A helical minibinder against ribosomal protein eL13

The surface this binder covers on the large ribosomal subunit protein eL13 of Sulfurisphaera tokodaii has three parts: a helix near the C-terminus, a central hydrophobic patch bordered by arginines, and an N-terminal stretch rich in basic residues. The binder is a three-helix protein of 73 residues. Every structure and every effect on binding described here comes from computation, not measurement.

Target sequence: MVEPIVKRPHYRFEIRKKDTKIGKGFSLKELKESGFSVQEAKKLRVRIDKRRKTSYPENVEVLKKLKEQLQQKKQAQ

Starting binder: SPEALMIYEIIGDIVQKIIERIRRNRERGNEEAVEIIIDTLRQMAELFIEFAENSGAEREAMPIIEEAQEVID

This is the structural model for those sequences.
Amino acid sequence: MVEPIVKRPHYRFEIRKKDTKIGKGFSLKELKESGFSVQEAKKLRVRIDKRRKTSYPENVEVLKKLKEQLQQKKQAQ
Amino acid sequence: SPEALMIYEIIGDIVQKIIERIRRNRERGNEEAVEIIIDTLRQMAELFIEFAENSGAEREAMPIIEEAQEVID
Repeated sequence: MVEPIVKRPHYRFEIRKKDTKIGKGFSLKELKESGFSVQEAKKLRVRIDKRRKTSYPENVEVLKKLKEQLQQKKQAQ
Repeated sequence: SPEALMIYEIIGDIVQKIIERIRRNRERGNEEAVEIIIDTLRQMAELFIEFAENSGAEREAMPIIEEAQEVID
């Protein structure tokens, strides 16, 4: 069902590790620990890997930063 | 769409920060952390490309995309 994302000419950038899939996504645990809701993730098109049970601190930090910047941009306007 | 442009700018900033963190961890020889962060960079870079296309900012996004490719390689 999912092919490489390429119906249009690639930018020269490809996710080269796999020939089948775009990255797997953040785990639900990472979303929970960052305070990031599933609804927020859907709005931003952040992928969620519902099968992965791990939580990496680096991923939690990315999500916290994303949430912080979204809040700052809304307040600044 | 102003919201799409806002999200594009935020994701671009985060991609750049992830790239910096990868470089820092490589300098320190922490290859385990690098592998974890690279998976995250792949996802965020793909989102960045998607929002760049939706905002018509593909040319402006190219330097960041090329840099992400470089550190993934």

Each mutant is made from the running best, initially the starting binder, and compared with it. Mutations are always in the binder, and target residues are identified as such.

Mutant 1. L47F+Q69R ranks far worse. In helix 2, L47 lies against target R45 and V46, while Q69 in helix 3 touches target F13 and hydrogen-bonds to the backbone of target E14. Both replacements are larger and may fit poorly, but the mutant cannot be placed reliably on the target, so the cause is unresolved.

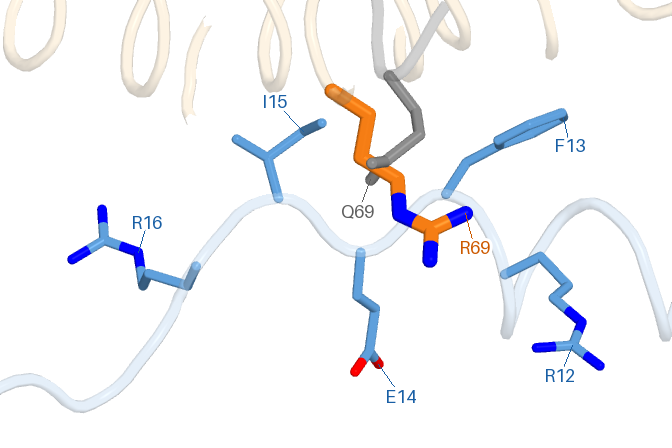
Q69R near target R12, F13, E14, I15 and R16, with the old side chain gray, the new one orange and target residues blue. Here and below, any dashes link polar atoms that lie close in one sampled model; the text counts only contacts that most of the models share.

Mutant 2. I10S+D13Y is predicted to be beneficial and becomes the running best. Both positions lie in helix 1, facing the target's C-terminal helix. I10 touches target Q69, L70 and K73, whereas the small serine keeps only L70. At position 13, a hydrogen bond to target Q69 gives way to tyrosine packing against it. The ring may make up for the surface the serine gives up, though their effects are not separated.

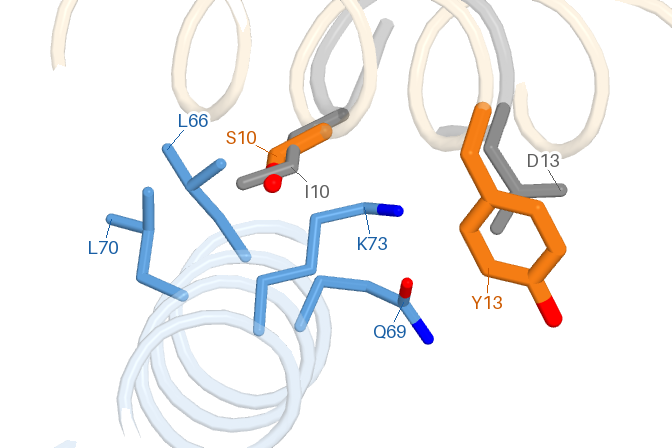
I10S+D13Y beside target L66, Q69, L70 and K73.

Mutant 3. With I36W+I65W, computed binding goes down sharply. Position 36 in helix 2 extends its reach from target Y56 to target P57 and E58 as well. Position 65 in helix 3 moves from target Y11 to target R12 and R16, and binder Q43 stops packing against target R47. The bulky rings find new partners, but perhaps at the expense of the surrounding fit.

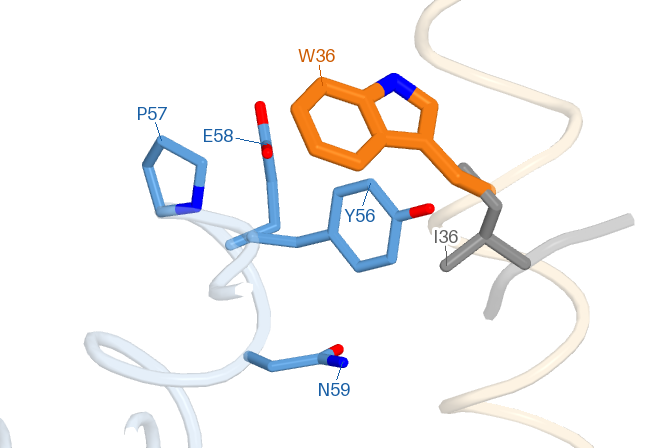
I36W beside target Y56, P57, E58 and N59.

Mutant 4. R42Y+Q69R is predicted to be neutral and is not kept. R42 in helix 2 sits near the like charge of target K18. Tyrosine removes that pairing, lies along target I15, R16 and K17, and hydrogen-bonds to the nearby backbone. Position 69 shifts its hydrogen bonding from the backbone of target Y11 to that of target R12 and E14. Removing one positive charge and adding another beside this basic stretch may cancel out.

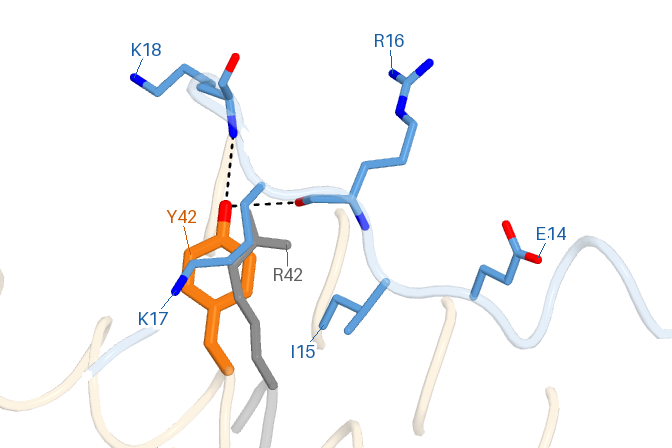
R42Y with target E14, I15, R16, K17 and K18.

Mutant 5. The predicted effect of Q43N+L47I is negative. Q43 in helix 2 rests on target F26 and R47 and hydrogen-bonds to the latter's backbone; the shorter asparagine keeps only the packing on that arginine. The isoleucine retains target R45 and V46, but the binder shifts on the surface. Either the lost bond or the altered branching at position 47 could be responsible.

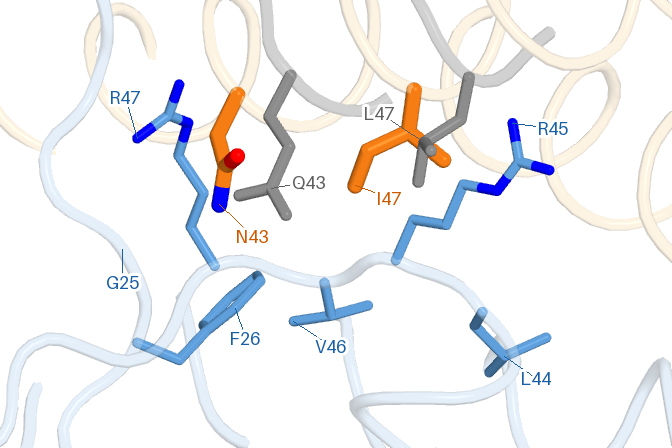
Q43N+L47I near target F26, R45, V46 and R47.

Mutant 6. R42D+Q69L is predicted to be strongly deleterious. Aspartate removes the positive charge near target K18, which looks favorable, while leucine lacks the amide with which Q69 can bond to the backbone of target Y11. No dependable complex emerges, so contacts cannot explain the result. Matching the target's charge appears insufficient in this pair.

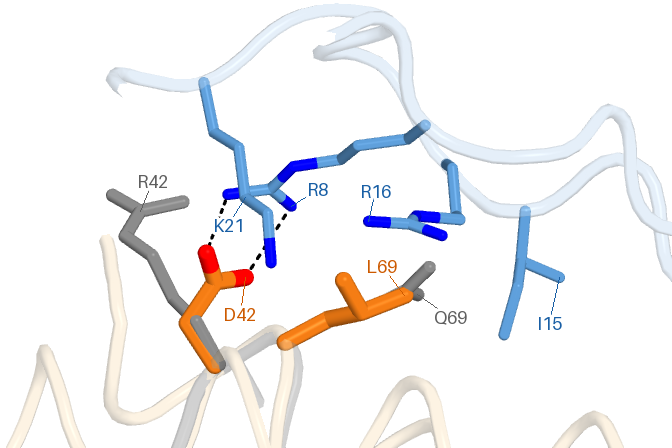
R42D+Q69L with target R8, I15, R16 and K21, the old binder superimposed on the new pose.

Mutant 7. I7L+Y13S ranks far worse. In the running best, these helix 1 residues touch separate target helices, I7 at target L44 and Y13 at target Q69. Reshaping one side chain and removing the other's ring may loosen the helix at both points, although the mutant's placement is too uncertain to show this.

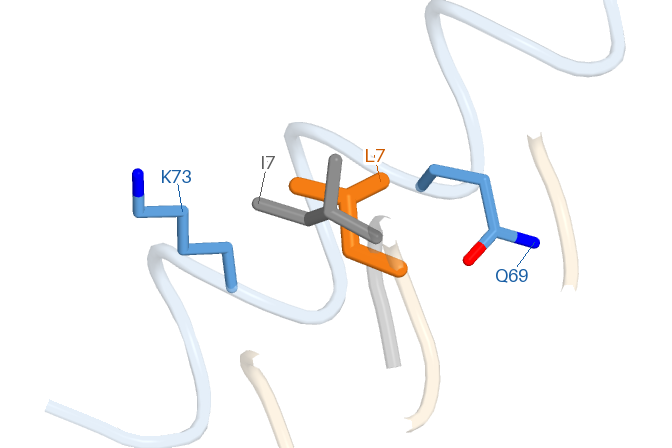
I7L with target Q69 and K73, the old binder overlaid on the new pose.

Mutant 8. Computed binding goes down steeply for I37R+M44V+E46Q+I49L. All four positions belong to helix 2. Beforehand, I37 meets target E58, M44 covers target F26, E46 forms salt bridges with target R16 and R47, and I49 touches target Y11 and R12. Losing the acid and shortening the methionine are plausible costs, but there is no trustworthy model of this mutant bound.

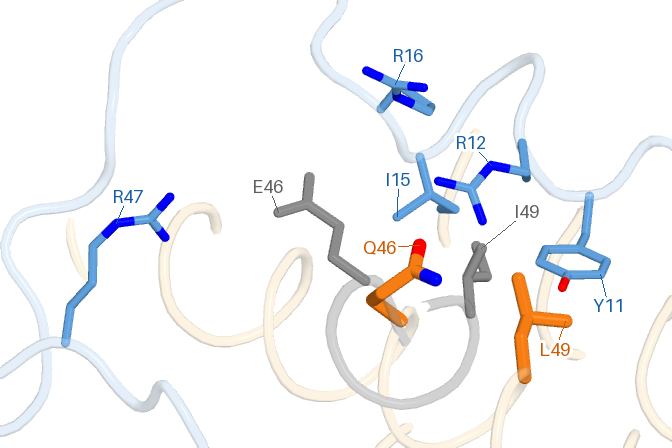
E46Q+I49L near target Y11, R12, I15, R16 and R47.

Mutant 9. With K17F+R42Y, computed binding goes up greatly, and both mutations are carried forward. Binder K17 in helix 1 has no lasting partner, whereas phenylalanine settles against target E61, V62 and K65, where the valine and the carbon chains of its charged neighbors offer a nonpolar seat. Y42 again removes the like charge near target K18, bonding to its backbone and touching target I15 and K17. Since R42Y was part of neutral mutant 4, F17 may matter more, but neither is tested alone.

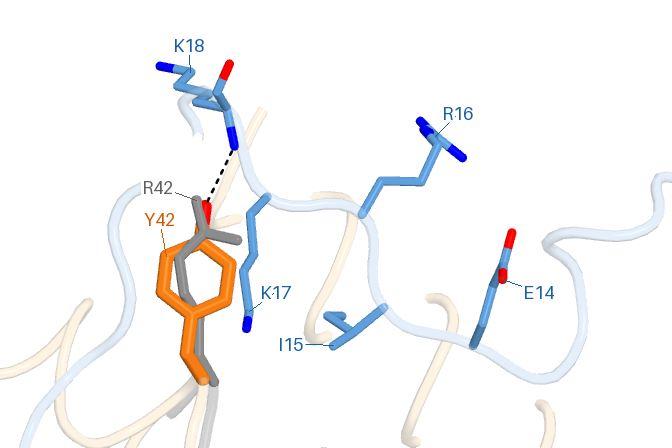
R42Y beside target I15, R16, K17 and K18.

Mutant 10. A57M+D73Q is predicted to be harmless, and the running best is unchanged. Position 57 in helix 3 makes no persistent contact with either side chain. At the binder's C-terminus, position 73 hydrogen-bonds to target K18 both before and after, which fits the lack of effect.

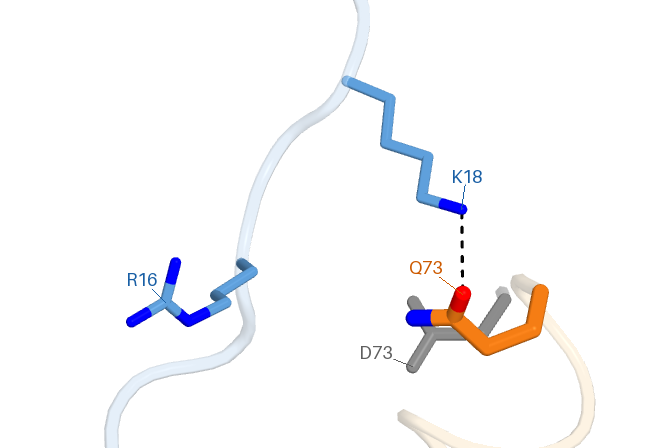
D73Q with target R16 and K18.

Mutant 11. A52G+E66D ranks about the same and is set aside. Glycine in helix 2 gives up alanine's contact with target F13, while neither acid at position 66 in helix 3 engages the target consistently. The small methyl contact seems dispensable.

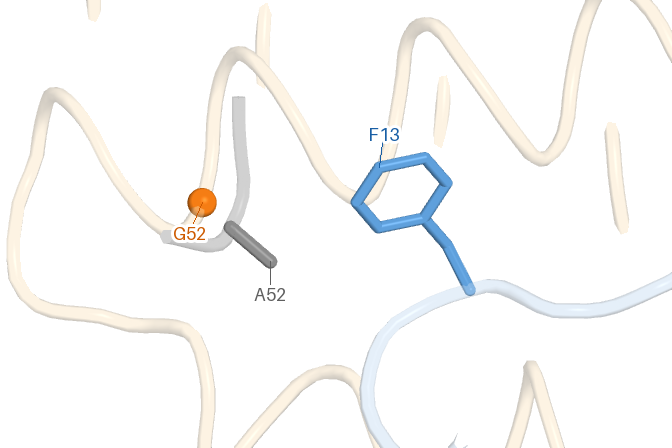
A52G beside target F13.

Mutant 12. L47I+Q69E is predicted to be very harmful. Isoleucine touches target R45 and V46, as leucine does. Position 69 trades its bond to the backbone of target R16 for bonds to that of target F13, E14 and I15, and binder Y42 loses target I15. These contacts do not readily explain so large a drop. L47I now appears in two lower-ranked mutants, hinting that branching close to the backbone suits this helical site poorly.

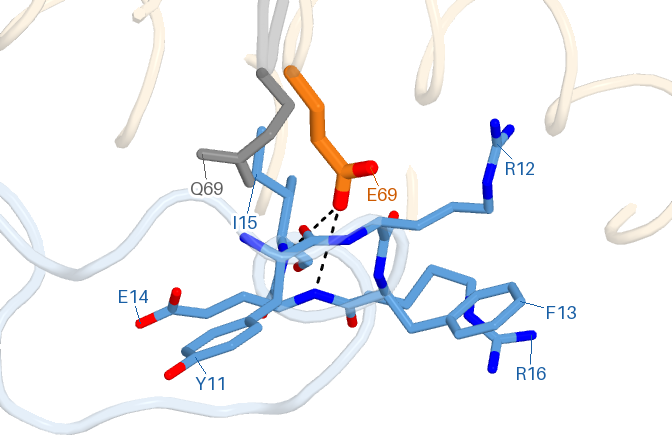
Q69E along target residues Y11 to R16.

Mutant 13. The predicted effect of F17N+I36H+Q43E+E50D is strongly negative. The mutant removes the ring lying on target V62, puts a more polar residue by target Y56, turns the amide at target R47 into an acid, and shortens the acid paired with target R45. Any of these could contribute, and its bound arrangement remains undetermined.

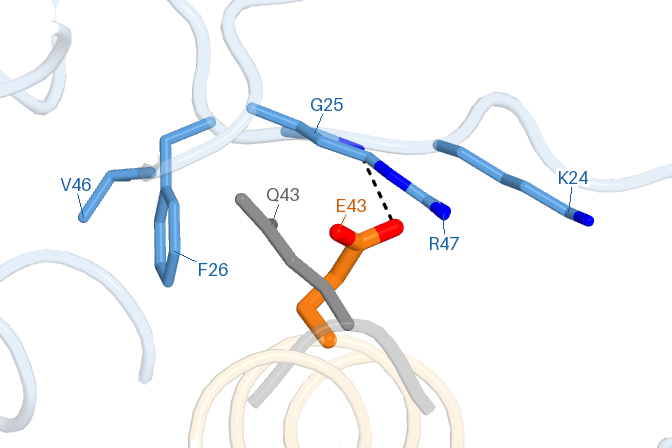
Q43E near target K24, G25, F26, V46 and R47.

Mutant 14. S10I+Y42R+E46D+Q69E leaves computed binding about level and is not retained. I10 regains target Q69 and K73, while R42 exchanges the tyrosine's contacts for target I22. D46 keeps the salt bridge to target R47 and swaps target K17 for target R16. E69 loses glutamine's contacts and lies near the like charge of target E14. Gains and losses may balance here.

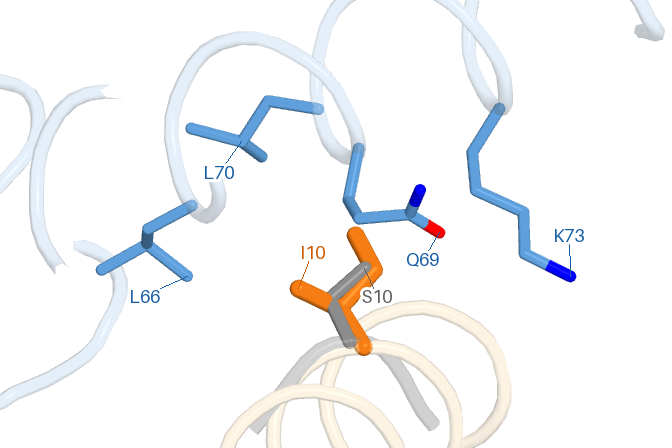
S10I facing target L66, Q69, L70 and K73.

Mutant 15. I65W+I72S ranks slightly worse. In helix 3, I65 only grazes target E14 and I15, whereas tryptophan rests on target Y11 and hydrogen-bonds to it. Position 72 leaves target I15 and K18 for target F13 as the binder shifts. Binder Y42 also loses target I15, so reduced packing around that hydrophobic residue may outweigh the new contacts.

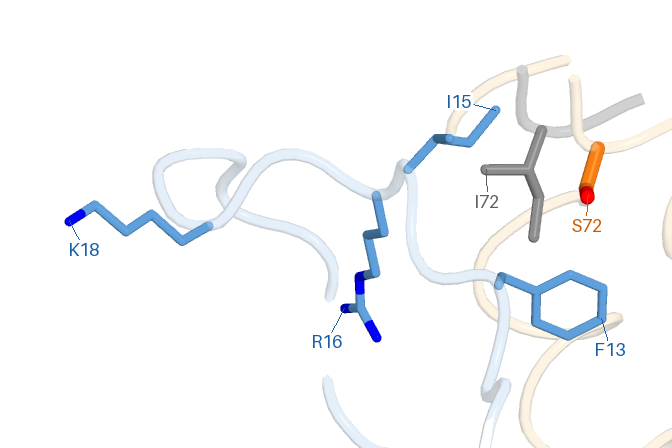
I72S with target F13, I15, R16 and K18.

Mutant 16. Y13D+I37L+Q43N+D73Q is predicted to be helpful, and all four mutations enter the running best. D13 loses target K65 but keeps target Q69 and forms a salt bridge with target K73, as binder E9 loses its own. L37 stays on target E58, and Q73 lets go of target K18. N43 replaces the bond to the backbone of target R47 with bonds to that residue's side chain and the backbone of target G23. The new polar pairings may explain the gain; asparagine makes neither bond in mutant 5, so its value probably depends on context.

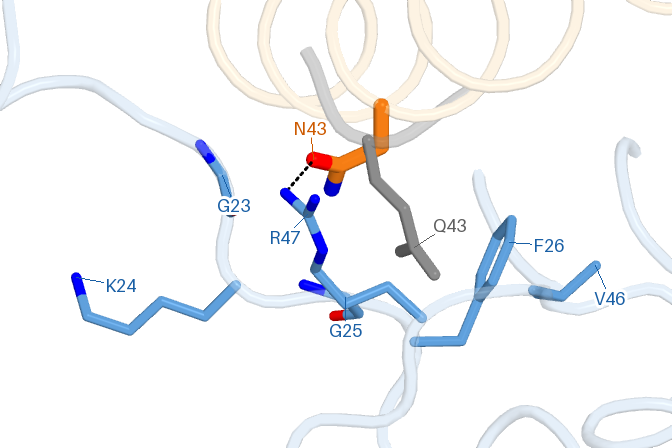
Q43N near target G23, F26, V46 and R47.

Mutant 17. For I7V+S10W+I14V+Q73M, computed binding goes down. The helix 1 valines keep the same partners, target L44 for position 7 and target K65 and L66 for position 14, with less nonpolar bulk. W10 keeps target L70 and gains target Q69 and K74 but loses target K73, as do binder M6 and E9. Position 73 remains without a regular partner. The tryptophan may crowd its neighbors, or the valines may fill their sites less well.

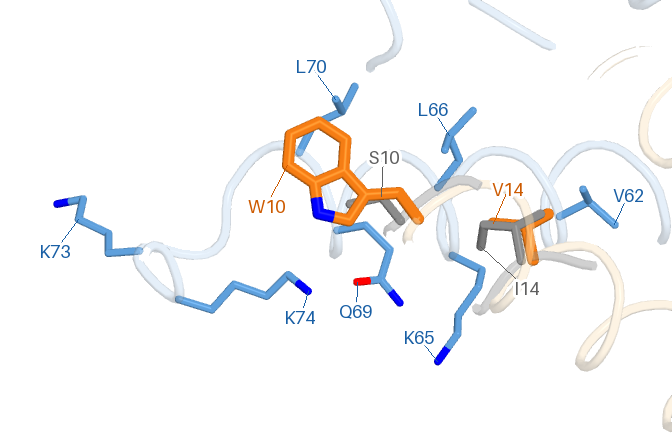
S10W+I14V facing target V62, K65, L66, Q69, L70, K73 and K74.

The best design overall is mutant 16, whose predicted binding ranks far better than that of the start, with a confidently modelled interface. It carries I10S+K17F+I37L+R42Y+Q43N+D73Q, position 13 having returned to aspartate.

Final binder: SPEALMIYESIGDIVQFIIERIRRNRERGNEEAVEILIDTLYNMAELFIEFAENSGAEREAMPIIEEAQEVIQ

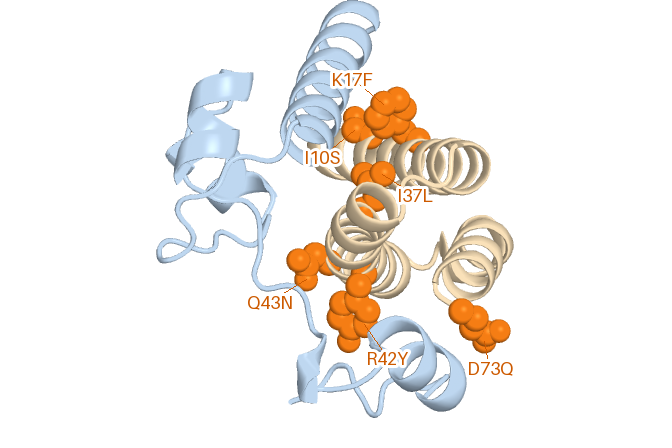
The whole final complex, with the target pale blue, the binder pale orange and the side chains that differ from the start as orange spheres.

Because the mutations come in groups, preferences at single positions are inferences. Along helix 1, the predictions favor a hydrophobic face, with phenylalanine at 17 against target E61, V62 and K65, and isoleucines at 7 and 14 against target L44 and L66, respectively. Position 10 accepts serine or isoleucine, and position 13 either a tyrosine on target Q69 or an aspartate paired with target K73.

On helix 2, they favor methionine at 44 over target F26, leucine at 47 on target R45 and V46, and a hydrogen-bonding amide at 43 with an acid at 46 to hold target R47. Beside the basic N-terminal stretch, the best design gathers Y42, Q69 and I72 around target I15, although arginine at 42 is tolerated in one combination. The predictions disfavor combinations that put isoleucine or phenylalanine at 47, introduce tryptophan at 10, 36 or 65, or alter several central contacts at once. On this surface they reward side chains that suit their local site while leaving neighboring contacts in place.